# Substitutions in a minibinder against Clostridium acyl carrier protein

The target is acyl carrier protein (ACP) from Clostridium.

Target sequence: MEQRLIKVVSRTLKEKKERLSLTSSRKSLPKWDSLCHLQIILAVEKEFNINIPMKEVFSIDKIKDFIKFIRSDER

Starting binder sequence: PSEAEAWEMLFSLMEYLGEELVSGKLSEEEMEKIVEEAKAQSDEALRLWLQALLDVFKQDPEAGLEIARKFKARFQQ

Predicted starting complex, target first:
Amino acid sequence: MEQRLIKVVSRTLKEKKERLSLTSSRKSLPKWDSLCHLQIILAVEKEFNINIPMKEVFSIDKIKDFIKFIRSDER
Amino acid sequence: PSEAEAWEMLFSLMEYLGEELVSGKLSEEEMEKIVEEAKAQSDEALRLWLQALLDVFKQDPEAGLEIARKFKARFQQ
């Protein structure tokens, strides 16, 4: 699951997977701007077949922050 | 309005403004003024979304329109 998540984010940001980790964040990755943030949300939702609540979208800062939404919805 | 209706209204507004921006019927400055007025009547969550979408439209109008349409579709049922 974690490797799939990093792969989705890597494709969306056009960033090498080797440069990404679960602690990679909007602050640490210049390519992770507002446009990319919303594209990442949509790409993760599609990959894992989930809906992230609108109120939570901008609380997501690090790649690992997606995990609770993926696990919560898949169960 | 219900919470779902408020979100649909937000994404419908941004889709409409985005279409006008891309067609050249609306300037970036006019769009910004309209969005700021909408923010003044909105709770914090709605304001964050309005500002984020405005930023995206200013950066890449066609990408902004695509994104607004994708999120709008979530509330159209």

Every structure and outcome here comes from a computer prediction, not from an assay.

## E20Q and K70A

The binder substitutions E20Q and K70A are predicted to be tolerated, and the starting design remains the template. Position 20, on helix 1, has no consistent contact with ACP in either form. On helix 4, alanine rests against target L42 as lysine does, which suggests that position 70 needs neither length nor charge.

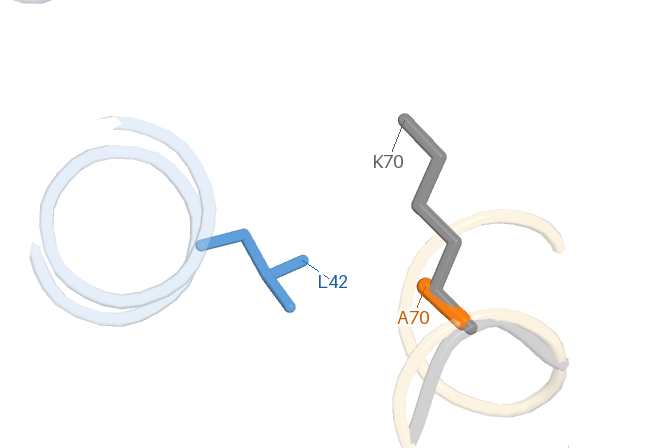
K70A is shown beside target L42, with the old side chain gray, the new one orange and the target blue. Here and below, any dashes link polar atoms that lie close in one sampled model; the text goes by what most predictions agree on, which may be fewer bonds.

## F71L and R74F

The mutant carrying F71L and R74F underperforms severely in silico and is dropped. In the template's helix 4, F71 covers target I41, L42 and M54, while R74 forms a salt bridge with target E45, hydrogen-bonds to the backbone of target I52 and leans on target M54. The mutant cannot be placed reliably on ACP, so its contacts are unknown. Removing the polar partner of E45 is one plausible cause.

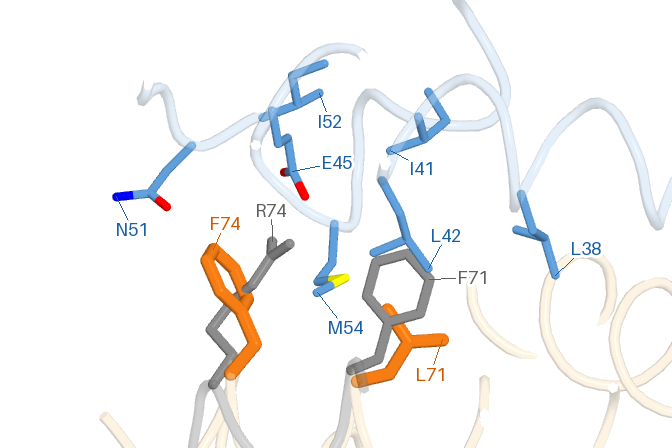
F71L and R74F are shown with target I41, L42, E45, I52 and M54.

## A45P and L48M

A45P with L48M makes no appreciable difference to the calculation, so the template stands. In helix 3, A45 only grazes target K55, and L48 only grazes target F58. Proline and methionine settle more closely against these partners, but the added packing apparently counts for little.

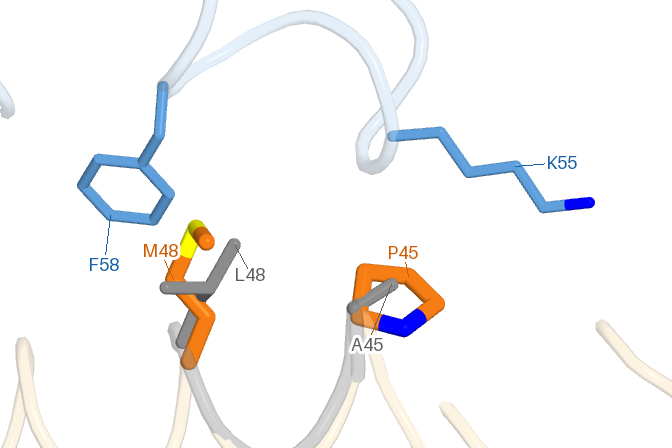
A45P and L48M appear beside target K55 and F58.

## E3Y and W49Y

Together, E3Y and W49Y are predicted to weaken binding greatly and are not kept. Tyrosine at position 3 gives up the salt bridge to target K55. At position 49, in helix 3, tyrosine retains tryptophan's hydrogen bond to the backbone of target M54 and its packing with target M54, V57 and F58, but no longer reaches target L38. The smaller ring may fill this hydrophobic patch less well, though the two substitutions are not separated.

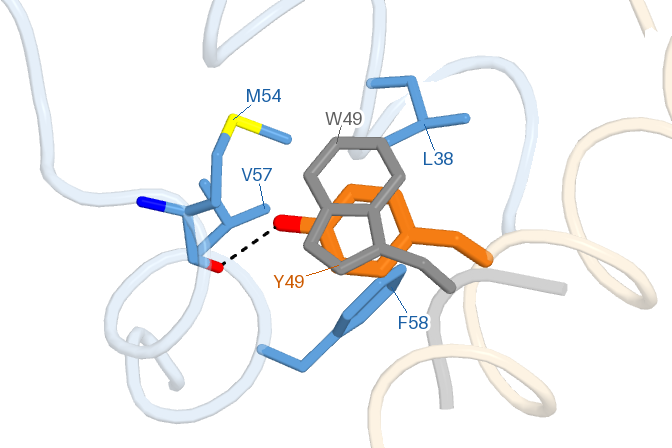
W49Y is shown among target L38, M54, V57 and F58.

## V56A and A63G

The V56A and A63G mutant performs about as well as the template in silico and does not replace it. A56 keeps valine's contact with target L35 but loses target S34, and G63 all but withdraws from L35. Binder L53 now meets target L38, which may compensate for the trimmed side chains.

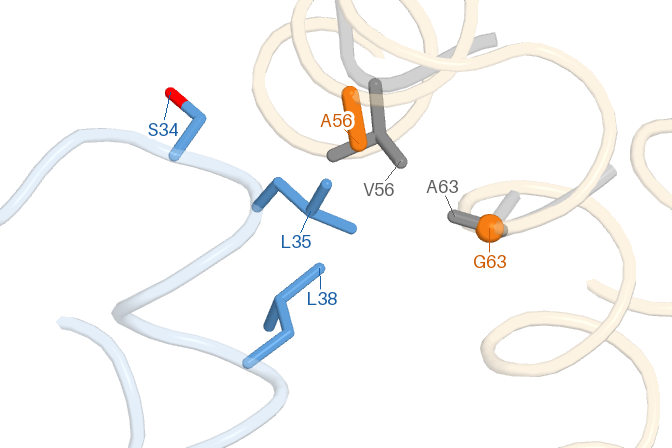
V56A and A63G are shown near target S34, L35 and L38.

## V56Y and D60S

The calculation strongly disfavors V56Y with D60S, and the pair is discarded. Y56 keeps valine's partners, target S34 and L35, adds hydrogen bonds to their backbones and reaches target L38. In the binder's loop, S60 loses only a glancing contact with L35. These contacts do not explain the loss, although a bulky ring may be hard to accommodate at position 56.

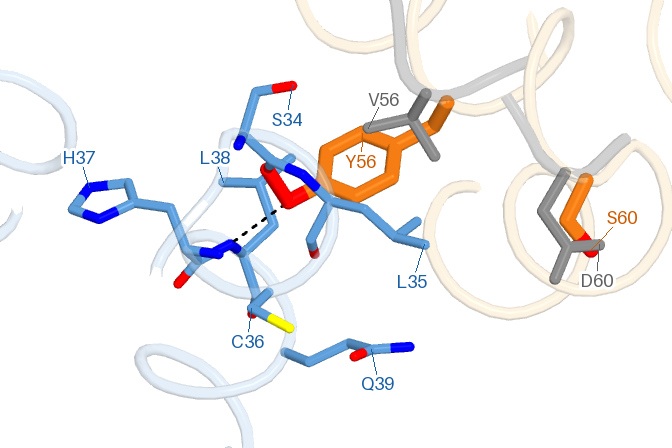
V56Y and D60S appear alongside target residues S34 through Q39.

## Q59E and F75N

Q59E and F75N are predicted to be neutral as a pair, leaving the template unchanged. Q59, at the end of helix 3, hydrogen-bonds to target D33 and touches target L35. Glutamate instead sets a negative charge beside D33, with no evident net penalty. N75 still lies against target M54, suggesting that position 75 need not be aromatic.

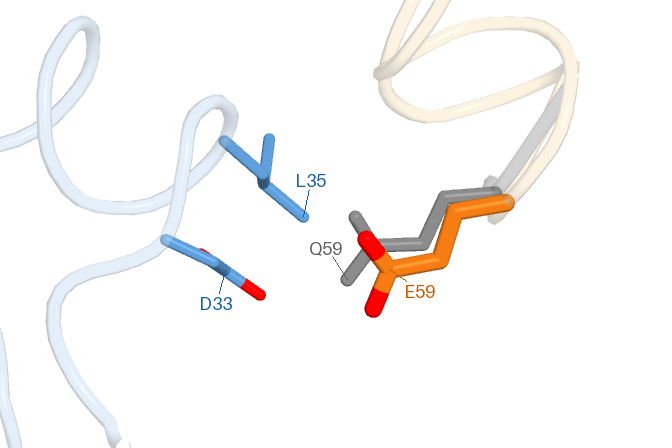
Q59E is shown next to target D33 and L35.

## F11T and R74M

Combining F11T with R74M is predicted to be highly damaging, so neither is retained. In the template, F11 and R74 both flank target M54, and R74 also pairs with target E45. Threonine offers less hydrophobic surface and methionine cannot form a salt bridge. Either could matter, but the modelled complex is too uncertain to show new contacts.

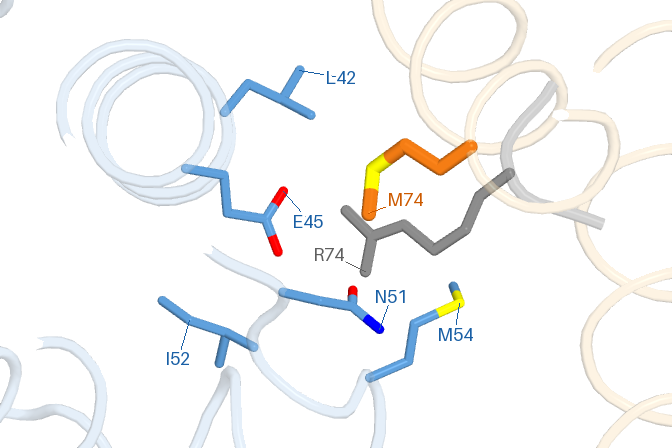
R74M is shown with target L42, E45, N51, I52 and M54.

## E3L and F71Y

With E3L and F71Y, predicted binding is essentially unchanged, and the template stays. L3 loses the salt bridge to target K55, while Y71 holds target L42 and M54 but lets go of target I41. The K55 bridge thus looks dispensable, which points to W49Y as the likelier source of the earlier loss with E3Y.

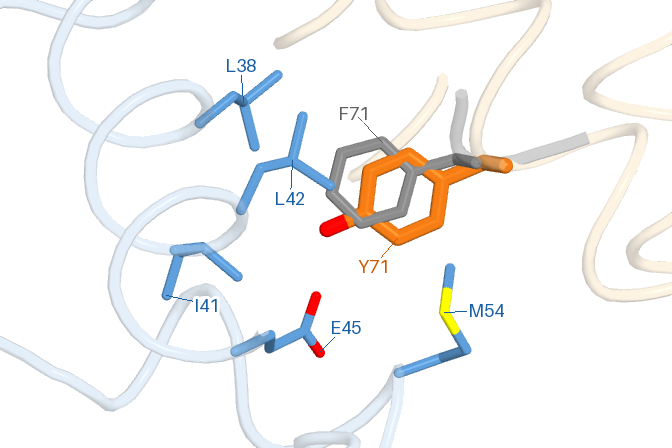
F71Y appears among target L38, I41, L42, E45 and M54.

## F71H and R74L

The F71H and R74L mutant underperforms by a wide margin in silico and is set aside. H71 remains against target L42 and M54 but loses target I41. L74 forfeits arginine's polar contacts with target E45 and I52 and scarcely reaches M54. A nonpolar residue at position 74 again accompanies a large loss, though again with a second substitution.

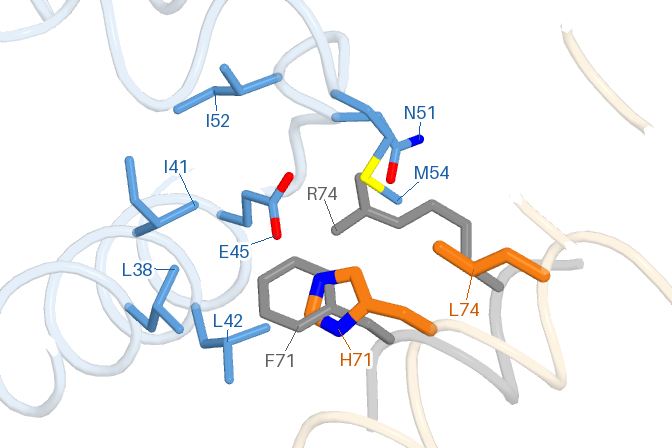
F71H and R74L are shown with target I41, L42, E45, I52 and M54.

## F11Y and F75V

F11Y plus F75V is disfavored by the calculation and is not carried forward. Y11 still touches target M54, but V75 loses that contact, as does binder R74. The salt bridge from binder E3 to target K55 also disappears. Poorer enclosure of the hydrophobic methionine is a reasonable explanation.

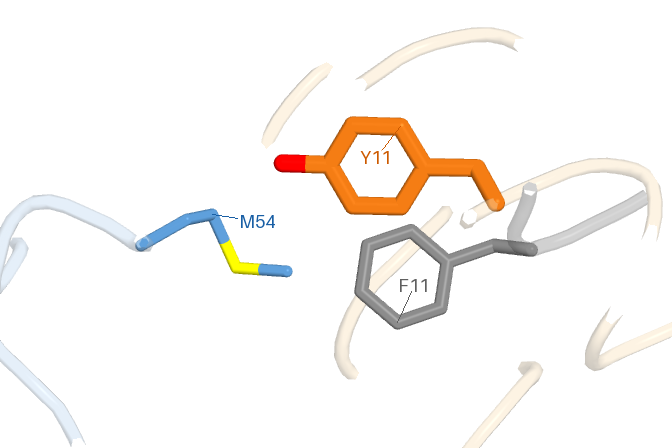
F11Y is shown against target M54.

## F11Q and A52G

The substitutions F11Q and A52G are predicted to weaken binding, so the template is retained. Q11 stays beside target M54 but presents a polar amide in place of a ring. A52 sits against target F58, whereas glycine only brushes target F58 and S34. Reduced hydrophobic cover at either site, or a less stable helix 3, could be responsible.

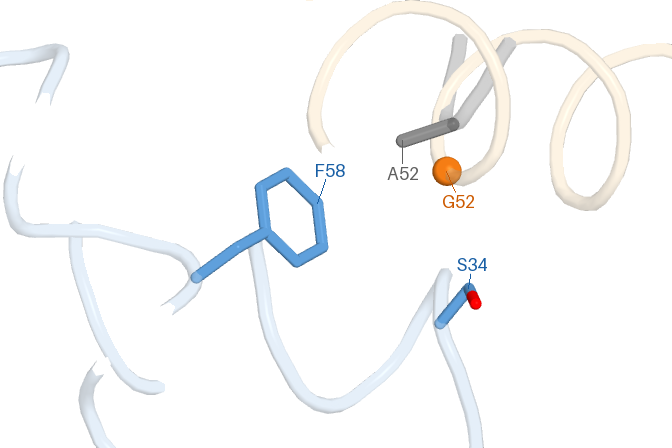
A52G appears with target S34 and F58.

## E8F and Q59K

The mutant with E8F and Q59K outperforms the template in silico and takes its place. Position 8 makes no lasting contact with ACP before or after. K59 turns glutamine's hydrogen bond with target D33 into a salt bridge and lies along both D33 and target L35. Charge complementarity is the likelier source of the gain, although an indirect effect of F8 cannot be excluded.

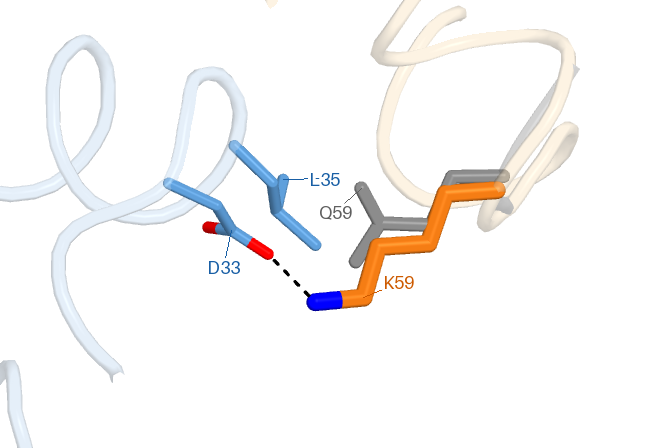
Q59K is shown beside target D33 and L35.

## D55E and V56A

Adding D55E and V56A is predicted to be advantageous, and both join E8F and Q59K in the template. D55 hardly reaches target S34, whereas the longer glutamate rests against it and forms a hydrogen bond. A56 gives up S34 but keeps target L35, and binder L53 again gains target L38. V56A brings no gain when paired with A63G, which hints at a role for E55, but neither substitution is tested alone.

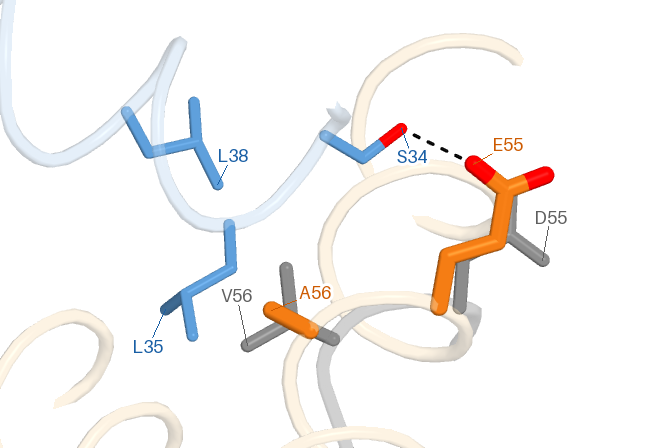
D55E and V56A are shown with target S34, L35 and L38.

## L48P and F71W

L48P with F71W underperforms the updated template in silico and is rejected. Proline preserves leucine's contact with target F58. F71 in this template touches target L42 and M54, and tryptophan adds target I41, so the contacts offer no clear reason for the decline. Proline may strain helix 3, or the larger ring may fit awkwardly.

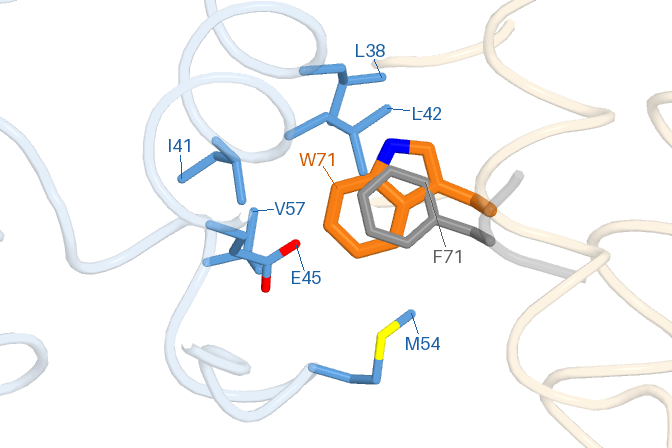
F71W appears among target L38, I41, L42, E45, M54 and V57.

## I67M and F71Y

The calculation is indifferent to I67M with F71Y, and neither is adopted. M67 keeps isoleucine's contacts with target L38 and L42 and extends to target Q39. Y71 retains target L42 and M54 while adding packing and a backbone hydrogen bond at L38. This face of helix 4 seems to accept similar side chains without profiting from the extra contacts.

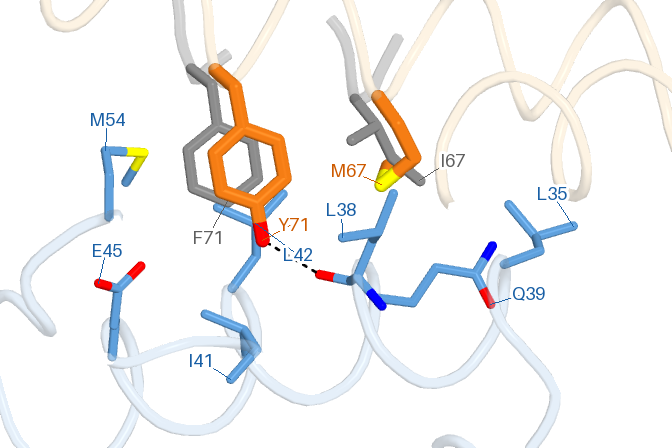
I67M and F71Y are shown with target L38, Q39, L42 and M54.

## E55T and R74H

E55T and R74H are predicted to be tolerated, with no gain to displace the template. T55 stays against target S34 without the hydrogen bond. H74 leaves target M54 and replaces the salt bridge to target E45 with a hydrogen bond and close packing. Position 74 therefore seems to need a polar link to E45 more than arginine itself, and the S34 hydrogen bond appears not to be essential.

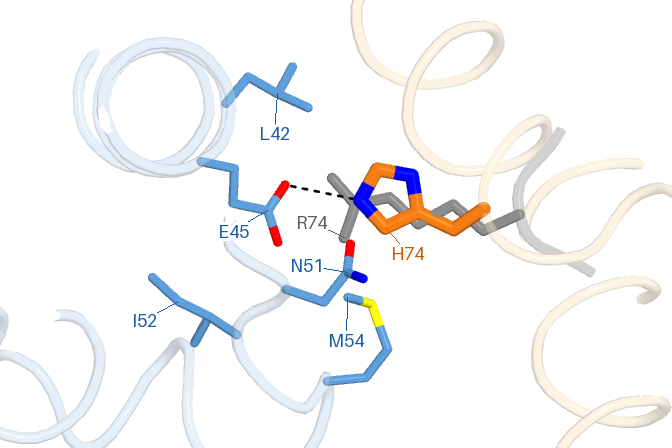
R74H is shown with target L42, E45, N51, I52 and M54.

## The design with E8F, D55E, V56A and Q59K

The best design carries E8F, D55E, V56A and Q59K. It far outperforms the starting binder in silico, and its interface is predicted with confidence.

Final binder sequence: PSEAEAWFMLFSLMEYLGEELVSGKLSEEEMEKIVEEAKAQSDEALRLWLQALLEAFKKDPEAGLEIARKFKARFQQ

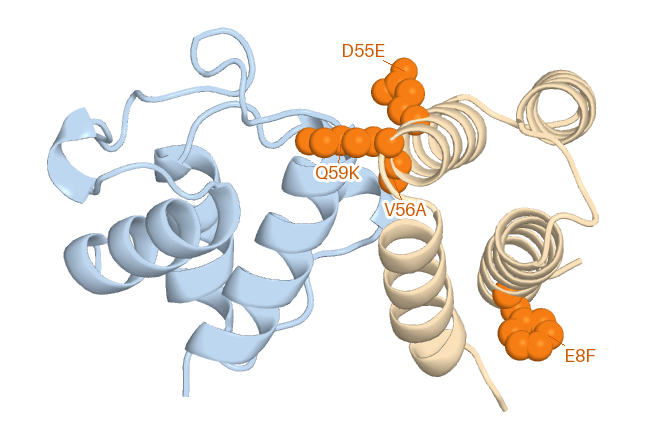
The whole final complex is shown with ACP pale blue, the binder pale orange and the side chains that differ from the start as orange spheres.

## What the predictions favor against ACP

The predictions favor a hydrophobic core around target M54, supplied by binder W7, F11, W49, F71 and F75. W49 appears central, spanning target L38, M54, V57 and F58 and bonding to the M54 backbone. Phenylalanine fares best at binder position 11, phenylalanine or tyrosine suits 71, and 75 accepts asparagine. Binder L48 and A52 cover target F58, while binder L53 and I67 cover target L38.

Around this core, the calculation favors polar partners for ACP's polar residues: arginine or histidine at position 74 for target E45, lysine at 59 for target D33, and glutamate or threonine at 55 for target S34. A small side chain at 56 suits target L35. The charges of binder E3 and K70 look dispensable.

The disfavored mutants suggest avoiding a nonpolar residue at binder position 74, a smaller ring at 49, a bulky ring at 56, thinner cover over target M54, and proline at 48 or glycine at 52. Because all substitutions come in pairs, each of these preferences is an inference.